Scientist: We have a nanobody aimed at the secondary thiamine-phosphate synthase enzyme from Acidobacteriota. Here are the two chains, each numbered sequentially from its first residue.
Target: MEHTTIRLETSCPTEFIDLTDRLASLVAMSGVRTGLLNVQSLHTTLGIIVNEHEPLLLADFATLLEKTAPRQASYRHDDTAVRTVNLTAGERVNGHAHCQALLLAPSACLNVVDGRLRLGQWQRVFVVELDGPRRREISVAIFGERAR
Starting nanobody: QVQLQESGGGLVAAGGSLRLSCAASGNIDSNYELGWYRQAPGKERELVASISYRRLETYADSVKGRFTISRDNAKNTVYLAMASLKPEDTAVYYCAAIRLVPLEGGAKLYEGPDYWGQGTQVTVSS

Predicted complex (target, then binder):
């Protein structure tokens, strides 16, 4: 089993960050021939998706997230006069980001075949920042049989 | 190449304060996070605090609320204000420059510390 943490500094409130080439590199360095890669967000406002890397489509995703859980809507999570659980000093207003993250996966498990990530022609692996800019960590585990 | 020069270490009584400085020279740009690590005798070097060019801060749990990191981008200088010092804070403190690789769209991937200072001793007496 190989384990690595990917660390990022994100740059925008909503941001789609393609990590596919980095994950492929980690598989290559692992020496695993047949197995699995799991990529897992360590954050409740950072999601993981597998979809097409096409810039207009990414703009459509941002529009859908905003339409579904608007930044300007009222969220009970943001009411610090009422909420006492997990309250921290200086926290951002981010109820929208938690709600948007509910619609995304926290992780993706991908097959490793012939020493490579097994991805379809259009499949790219994104982390999706919903509350940026922030410091973010992503856990990657690779399991499987090595060449021998 | 990058050179890092720490200053401000010394001996201080428990409960006291110190301010560490680290001046970076050479090719430091917006793709470097600056930070402080420490190493006590017989222990591994551990992150204390770091700050990105955009001033995103990280602190070890053991120093939260007591230490404050700041950065002057014009001077390529990082500071660590240490308050309420405890004997367990005794260590050699190292400045580090942590490489970031820009990704498409502005996000940056951490690659790890590229450069280290020589260290400055902090000793907290009980």
How does the starting design sit?

Colleague: All the structures and outcomes here come from computation, not from laboratory measurement, so whether any design really binds is unknown. In the model, CDR3 lies along the target strand holding Arg7, Leu8 and Glu9. Lys108 and Tyr110 of the binder pair with it backbone to backbone, while Leu109 rests against target Leu8. CDR2 covers target Glu9, Pro133 and Arg134, with binder Arg54 forming a salt bridge to Glu9. Glu33 in CDR1 forms another to target Arg135, which also receives hydrogen bonds from Ser50, Thr58 and Tyr110.

Scientist: The first variant carries threonine 58 to aspartate in CDR2, plus leucine 103 to tyrosine and glycine 105 to leucine in CDR3. How does it fare?

Colleague: It underperforms the template in silico, so the starting design remains the template. Asp58 swaps a hydrogen bond to target Arg135 for a salt bridge, and Tyr103 gains contact with Asp18 and Arg22, where Leu103 only grazed the surface. But the backbone hydrogen bonds from binder residues 105 and 107 to target Ser11 and Glu15 disappear. Those losses may outweigh the gains, though the three mutations can't be separated.

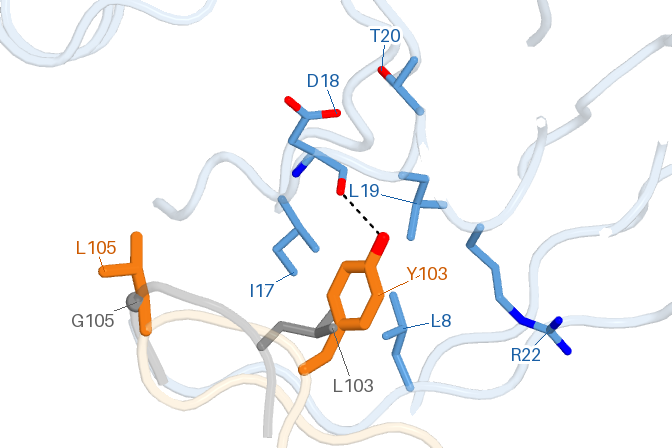
Leucine 103 to tyrosine and glycine 105 to leucine, near target residues Leu8, Ile17, Asp18, Leu19 and Arg22, with old side chains in gray, new ones in orange and target residues in blue. Throughout, dashed lines are the polar contacts of just the one model drawn; the text counts only contacts that most of the models share.

Scientist: Next, glutamate 33 to aspartate in CDR1, glutamate 57 to alanine in CDR2, and leucine 109 to isoleucine in CDR3?

Colleague: Together they are predicted to be helpful, and this variant becomes the template. Asp33 keeps the salt bridge to target Arg135, although it now sits near the like-charged Glu9. Residue 57 has only a slight contact with Arg135 either way. Ile109 still covers target Leu8 and adds Ile6 and Arg22. A hydrophobic side chain plausibly suits that largely greasy patch, but no variant isolates its share.

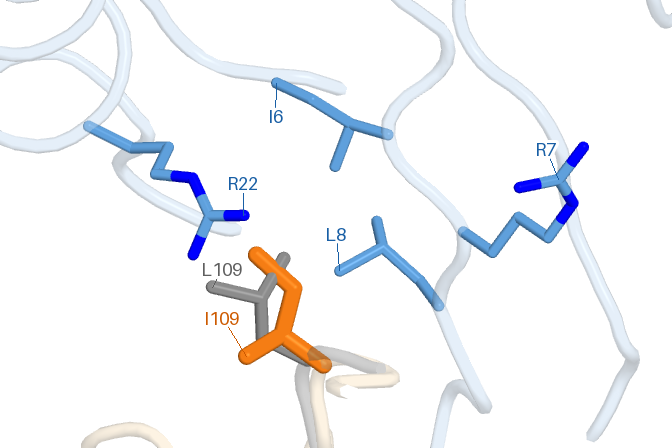
Leucine 109 to isoleucine, with target residues Ile6, Arg7, Leu8 and Arg22.

Scientist: On that template, serine 30 to glutamate in CDR1, with leucine 100 to methionine and tyrosine 110 to isoleucine in CDR3?

Colleague: This variant is predicted to strengthen binding, and it becomes the new template. Met100 lies against target Glu9, which Leu100 only brushed; its longer, flexible side chain may help it reach. Ile110 keeps both the backbone pairing and the side-chain contact with Arg7, so the tyrosine ring seems dispensable here. Residue 30 touches nothing on the target before or after, and its part in the gain is unclear.

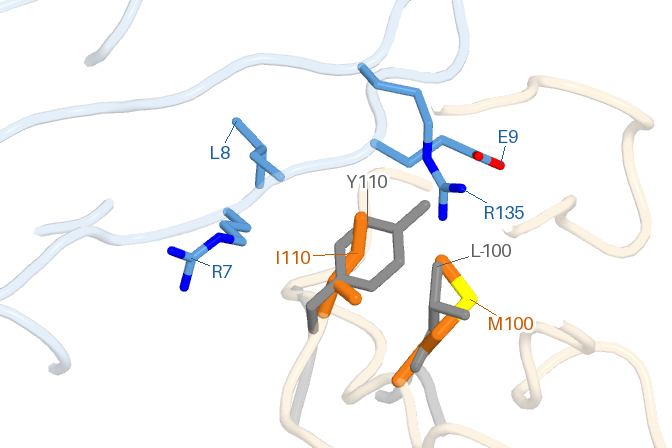
Tyrosine 110 to isoleucine and leucine 100 to methionine, with target residues Arg7, Leu8, Glu9 and Arg135.

Scientist: What about aspartate 33 back to glutamate, with serine 52 to threonine and leucine 56 to phenylalanine in CDR2?

Colleague: That is predicted to weaken binding, and the template stays. Glu33 holds its salt bridge to target Arg135 and moves out of Glu9's way, and Thr52 keeps its hydrogen bond to Glu9. Phe56, however, gives up Leu56's contacts with Arg134 and Arg135, including a backbone hydrogen bond to Arg135. Binder Arg54 also loses its salt bridge to Glu9. The bulkier ring may fit less well, but the mutations come as a set.

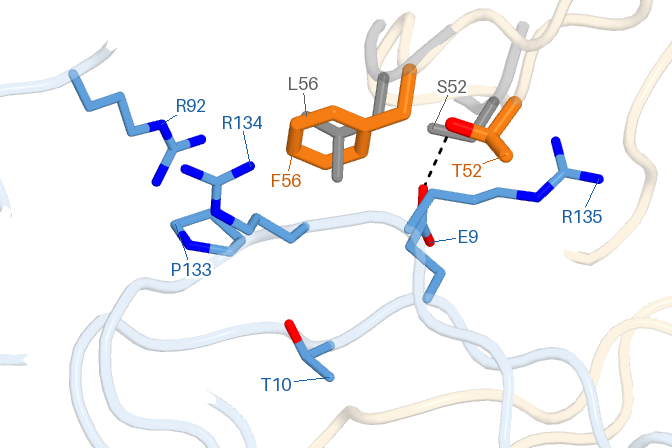
Leucine 56 to phenylalanine and serine 52 to threonine, with target residues Glu9, Pro133, Arg134 and Arg135.

Scientist: Then serine 52 to asparagine in CDR2, with alanine 107 to isoleucine and lysine 108 to glutamate in CDR3?

Colleague: This one is predicted to be severely harmful, and the template is unchanged. The model finds no reliable placement, so there are no new contacts to read. In the template, Ser52 hydrogen-bonds to target Glu9, Ala107 sits against Ile17 and bonds through its backbone to Glu15, and Lys108 pairs with Glu9 through its backbone. Glutamate at 108 probably brings a like charge close to Glu9, though any of the three could be to blame.

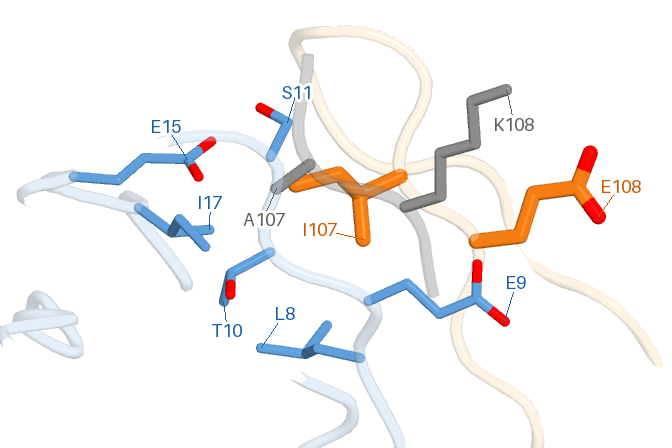
Alanine 107 to isoleucine and lysine 108 to glutamate, with target residues Glu9, Ser11, Glu15 and Ile17.

Scientist: And three mutations in CDR3: methionine 100 to asparagine, lysine 108 to histidine, and glutamate 111 to tyrosine?

Colleague: The variant underperforms by a wide margin in silico, again without a dependable pose, so the template holds. What is at stake is Met100's contact with target Glu9, the backbone pairing of Lys108 with that same residue, and a salt bridge from Glu111 to target Arg22. Tyrosine has no negative charge to offer Arg22, which is one likely cost among the three.

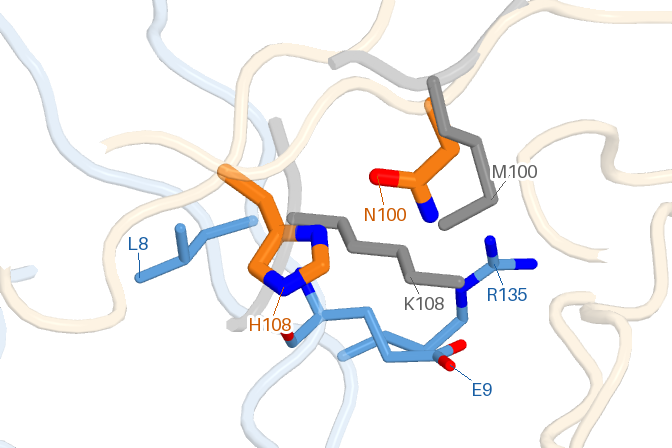
Lysine 108 to histidine and methionine 100 to asparagine, laid onto the earlier design's pose, with target residues Leu8, Glu9 and Arg135.

Scientist: How about isoleucine 51 to tyrosine in CDR2, with glutamate 104 to glycine and isoleucine 110 to phenylalanine in CDR3?

Colleague: It is predicted to be harmful, and the template stays. Phe110 preserves both contacts with target Arg7. Residues 51 and 104 give up only faint touches, on Arg135 and His53. Elsewhere, Met100 comes away from Glu9, while binder Arg54 and Ile109 gain contact with Glu9 and Leu8. These mixed changes don't really explain the result.

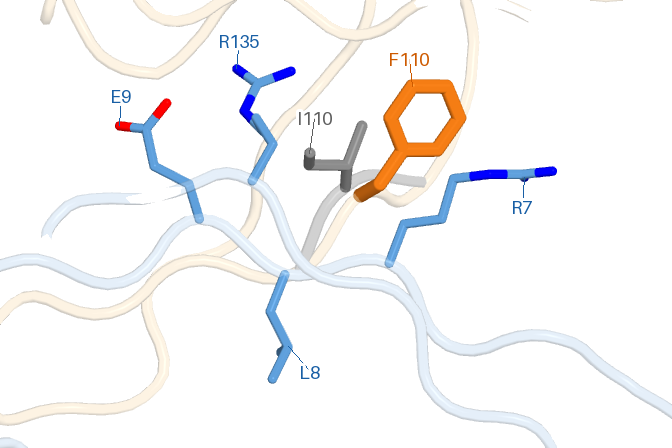
Isoleucine 110 to phenylalanine, with target residues Arg7, Leu8, Glu9 and Arg135.

Scientist: Now tyrosine 32 to tryptophan in CDR1, with isoleucine 98 to serine and glycine 112 to aspartate in CDR3?

Colleague: This variant outperforms the template in silico and replaces it. None of the three positions touches the target beforehand, and 32 and 98 still don't. Asp112 forms a new salt bridge with target Arg7, a natural match of opposite charges and a likely contributor. Nearby, Asp33 is no longer crowded by Glu9. Binder Arg54 trades its salt bridge to Glu9 for contact with Pro133, and still hydrogen-bonds to the backbone of Ser11.

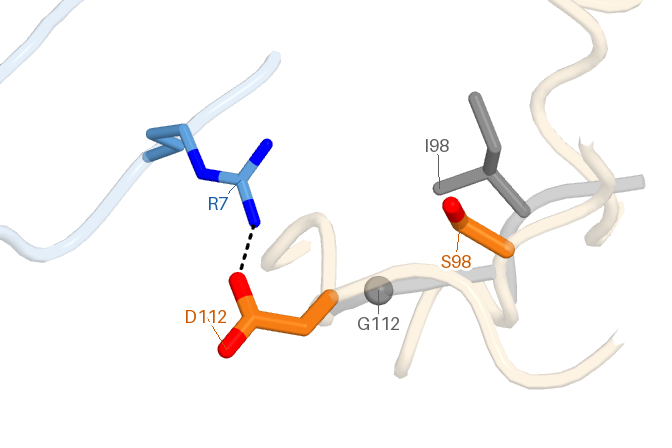
Glycine 112 to aspartate and isoleucine 98 to serine, with target residue Arg7.

Scientist: On this template, leucine 56 to lysine and threonine 58 to glutamine in CDR2, plus glutamate 111 to serine in CDR3?

Colleague: The set is predicted to weaken binding, so the template is kept. Lys56 retains most of leucine's contacts but loses Arg134. Gln58 exchanges its hydrogen bond to target Arg135 for bonds to Arg7 and Glu137. Ser111 loses both the salt bridge to Arg22 and a backbone hydrogen bond to Arg7. Asp33 and Ser50 pick up Arg7 in compensation, yet losing the acidic group at 111 may still cost more.

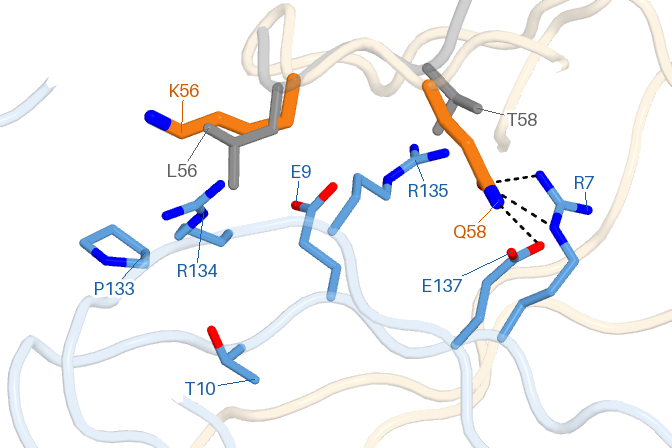
Leucine 56 to lysine and threonine 58 to glutamine, with target residues Arg7, Glu9, Pro133, Arg135 and Glu137.

Scientist: What do aspartate 33 to glycine, threonine 58 to tyrosine and glutamate 111 to glycine do?

Colleague: They are predicted to be strongly harmful together, and the template stands. No trustworthy pose emerges. Two acidic side chains vanish, one bridging to target Arg135 and the other to Arg22, and glycine has nothing to replace them with. That probably matters, although tyrosine at 58 also removes a threonine that hydrogen-bonds to Arg135.

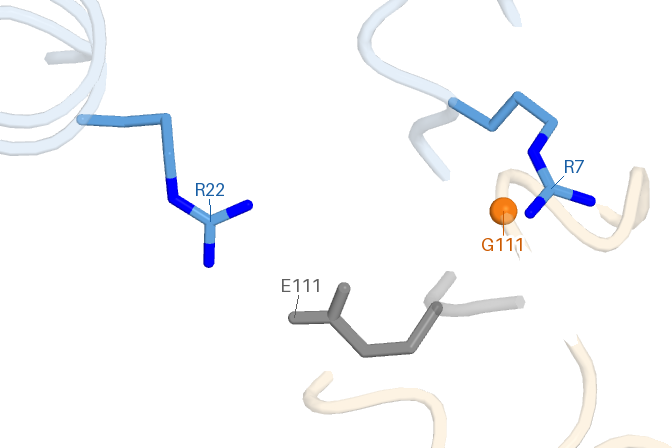
Glutamate 111 to glycine, laid onto the earlier design's pose, with target residues Arg7 and Arg22.

Scientist: Within CDR3, leucine 103 to tryptophan, glycine 106 to asparagine, and isoleucine 109 to leucine?

Colleague: The variant falls far below the template in silico, which therefore remains. Trp103 hydrogen-bonds to the backbone of target Asp18 and covers Arg22, and Leu109 shifts from Ile6 and Arg22 onto Leu8. Asn106 makes the same slight contacts as Gly106. Meanwhile, the backbone hydrogen bonds from Gly105 to Ser11 and from Ala107 to Glu15 are lost. The large indole may disturb this stretch of the loop, but that is only an inference.

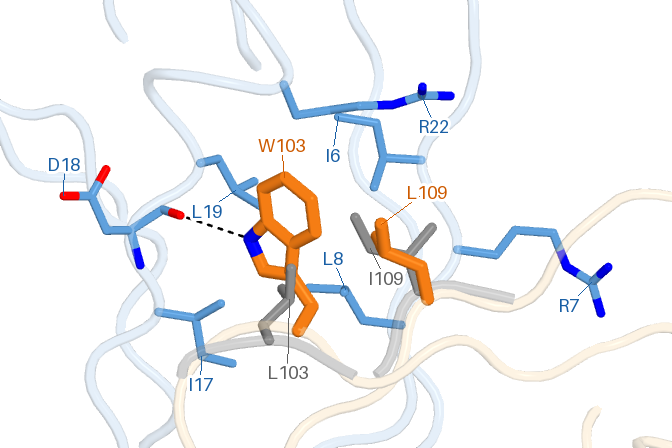
Isoleucine 109 to leucine and leucine 103 to tryptophan, with target residues Ile6, Leu8, Ile17, Asp18 and Arg22.

Scientist: Then arginine 54 to lysine in CDR2, with glutamate 104 and glycine 105 both to tyrosine in CDR3?

Colleague: That combination is predicted to be harmful, leaving the template in place. The tyrosines do add contacts: Tyr104 covers target Asp18 and His53, and Tyr105 hydrogen-bonds to His53 while keeping its backbone bond to Ser11. Lys54, though, loses Arg54's hydrogen bond to the Ser11 backbone and its contact with Pro133. Extra aromatic contact evidently doesn't guarantee a better prediction.

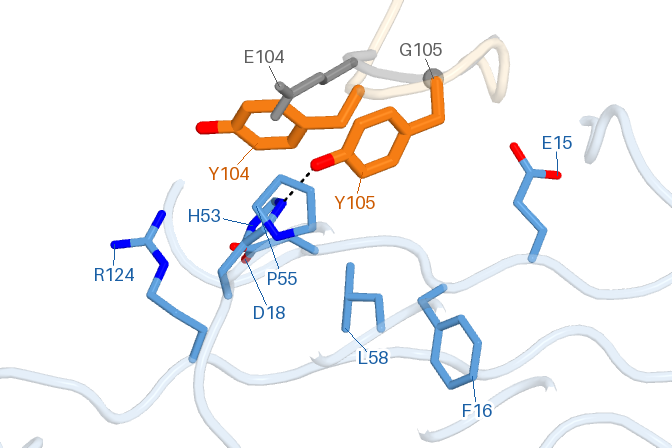
Glycine 105 to tyrosine and glutamate 104 to tyrosine, with target residues Glu15, Asp18, His53 and Pro55.

Scientist: And aspartate 33 to glutamine in CDR1, with serine 50 to tyrosine and alanine 57 to glutamine in CDR2?

Colleague: It is predicted to weaken binding greatly, and the template doesn't change. Gln33 still hydrogen-bonds to target Arg135, but a neutral side chain can't supply the salt bridge. Tyr50 lies against Arg135 instead of hydrogen-bonding to it, and residue 57 remains marginal. The lost charge is a plausible cause, not an isolated one.

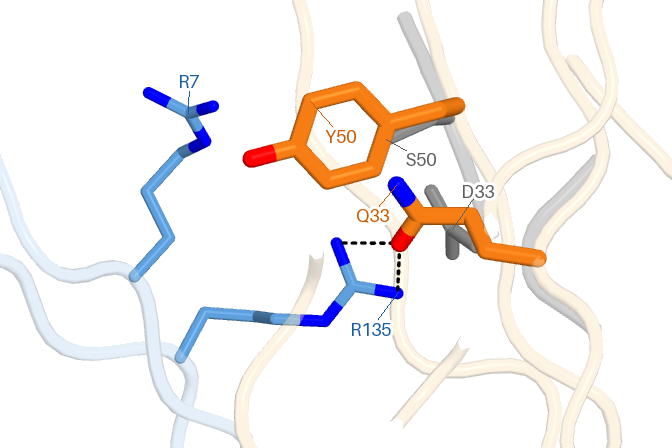
Serine 50 to tyrosine and aspartate 33 to glutamine, with target residues Arg7 and Arg135.

Scientist: Serine 52 to threonine and leucine 56 to phenylalanine return, this time with leucine 103 to valine. What happens?

Colleague: The variant underperforms in silico, and the template is retained. Thr52 again keeps its hydrogen bond to target Glu9. Phe56 holds Glu9, Pro133 and Arg134 but loses the backbone hydrogen bond to Arg135. Thr58 and Gly105 also lose their hydrogen bonds, to Arg135 and Ser11. The smaller Val103 touches Ile17 alone. The 52 and 56 pair now sits in two weaker variants, each time with a different third mutation.

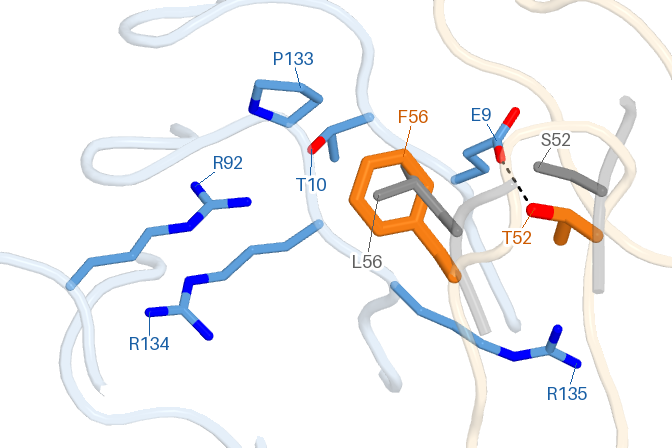
Leucine 56 to phenylalanine and serine 52 to threonine, with target residues Glu9, Pro133, Arg134 and Arg135.

Scientist: Next, aspartate 33 to leucine, glycine 105 to isoleucine, and isoleucine 110 to asparagine?

Colleague: Predicted to be very harmful, with no credible pose, so the template carries on. Leucine can't form Asp33's salt bridge to target Arg135. Asparagine also puts a polar group where Ile110 rests against Arg7 and Arg135. Either could hurt, as could the bulk added at 105, whose backbone bonds to Ser11.

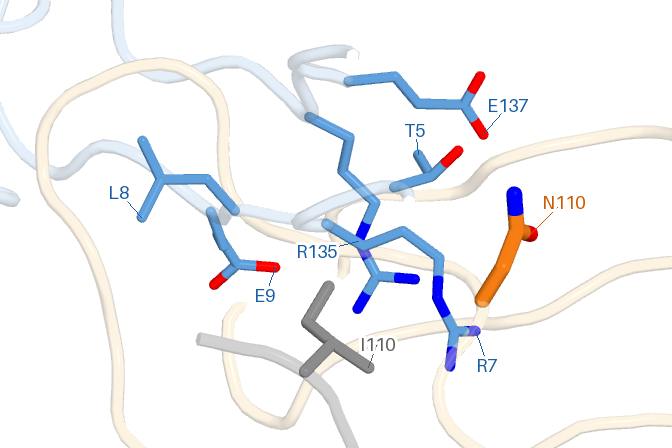
Isoleucine 110 to asparagine, laid onto the earlier design's pose, with target residues Arg7, Leu8, Glu9 and Arg135.

Scientist: And aspartate 33 to valine, leucine 103 to phenylalanine, and aspartate 112 to proline?

Colleague: This too is far weaker in the predictions, and the model can't place it with confidence. The template survives. Two acidic residues go at once, Asp33 with its salt bridge to target Arg135 and Asp112 with its salt bridge to Arg7. Neither valine nor proline carries a charge, which probably contributes. The effect of Phe103 can't be told apart.

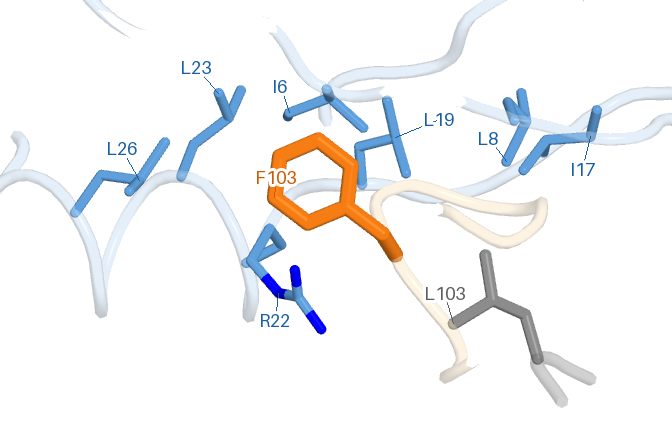
Leucine 103 to phenylalanine, laid onto the earlier design's pose, with target residues Leu8, Ile17, Leu19 and Arg22.

Scientist: So which design finishes as the best?

Colleague: The one with tryptophan 32, serine 98 and aspartate 112, built on the two earlier improvements. It is predicted to be far better than the starting design.
Final nanobody: QVQLQESGGGLVAAGGSLRLSCAASGNIDENWDLGWYRQAPGKERELVASISYRRLATYADSVKGRFTISRDNAKNTVYLAMASLKPEDTAVYYCAASRMVPLEGGAKIIEDPDYWGQGTQVTVSS

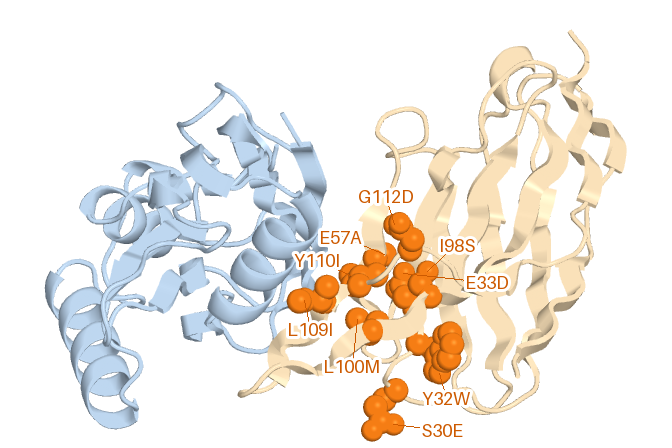
The whole final complex, with the target in pale blue, the binder in pale orange, and side chains that differ from the start as orange spheres.

Scientist: What does this target want from a binder?

Colleague: The predictions favor acidic side chains facing its arginines: Asp33 for Arg135, Glu111 for Arg22 and Asp112 for Arg7. Every variant that removes one of these charges does worse, though always alongside other mutations. Even glutamate at 33 appears in a weaker set, so charge alone isn't the whole story.

In CDR2, they favor small polar residues at 50, 52 and 58 near Glu9 and Arg135, leucine at 56, and arginine at 54. In CDR3, they favor methionine at 100, and isoleucine at 109 and 110 against the strand. They also favor keeping Lys108, Ala107 and Gly105, whose backbones bond to the target, and leaving Leu103 alone: tyrosine, tryptophan, valine and phenylalanine all appear there in weaker variants.

What to avoid, then, is neutralizing the acidic positions, reversing the charge at 108, or adding bulk around 103 to 107 merely to gain contacts. Most of these lessons come from grouped mutations, so they are leads rather than proven single effects. The roles of residues 30, 32 and 98, which don't touch the target, stay unexplained.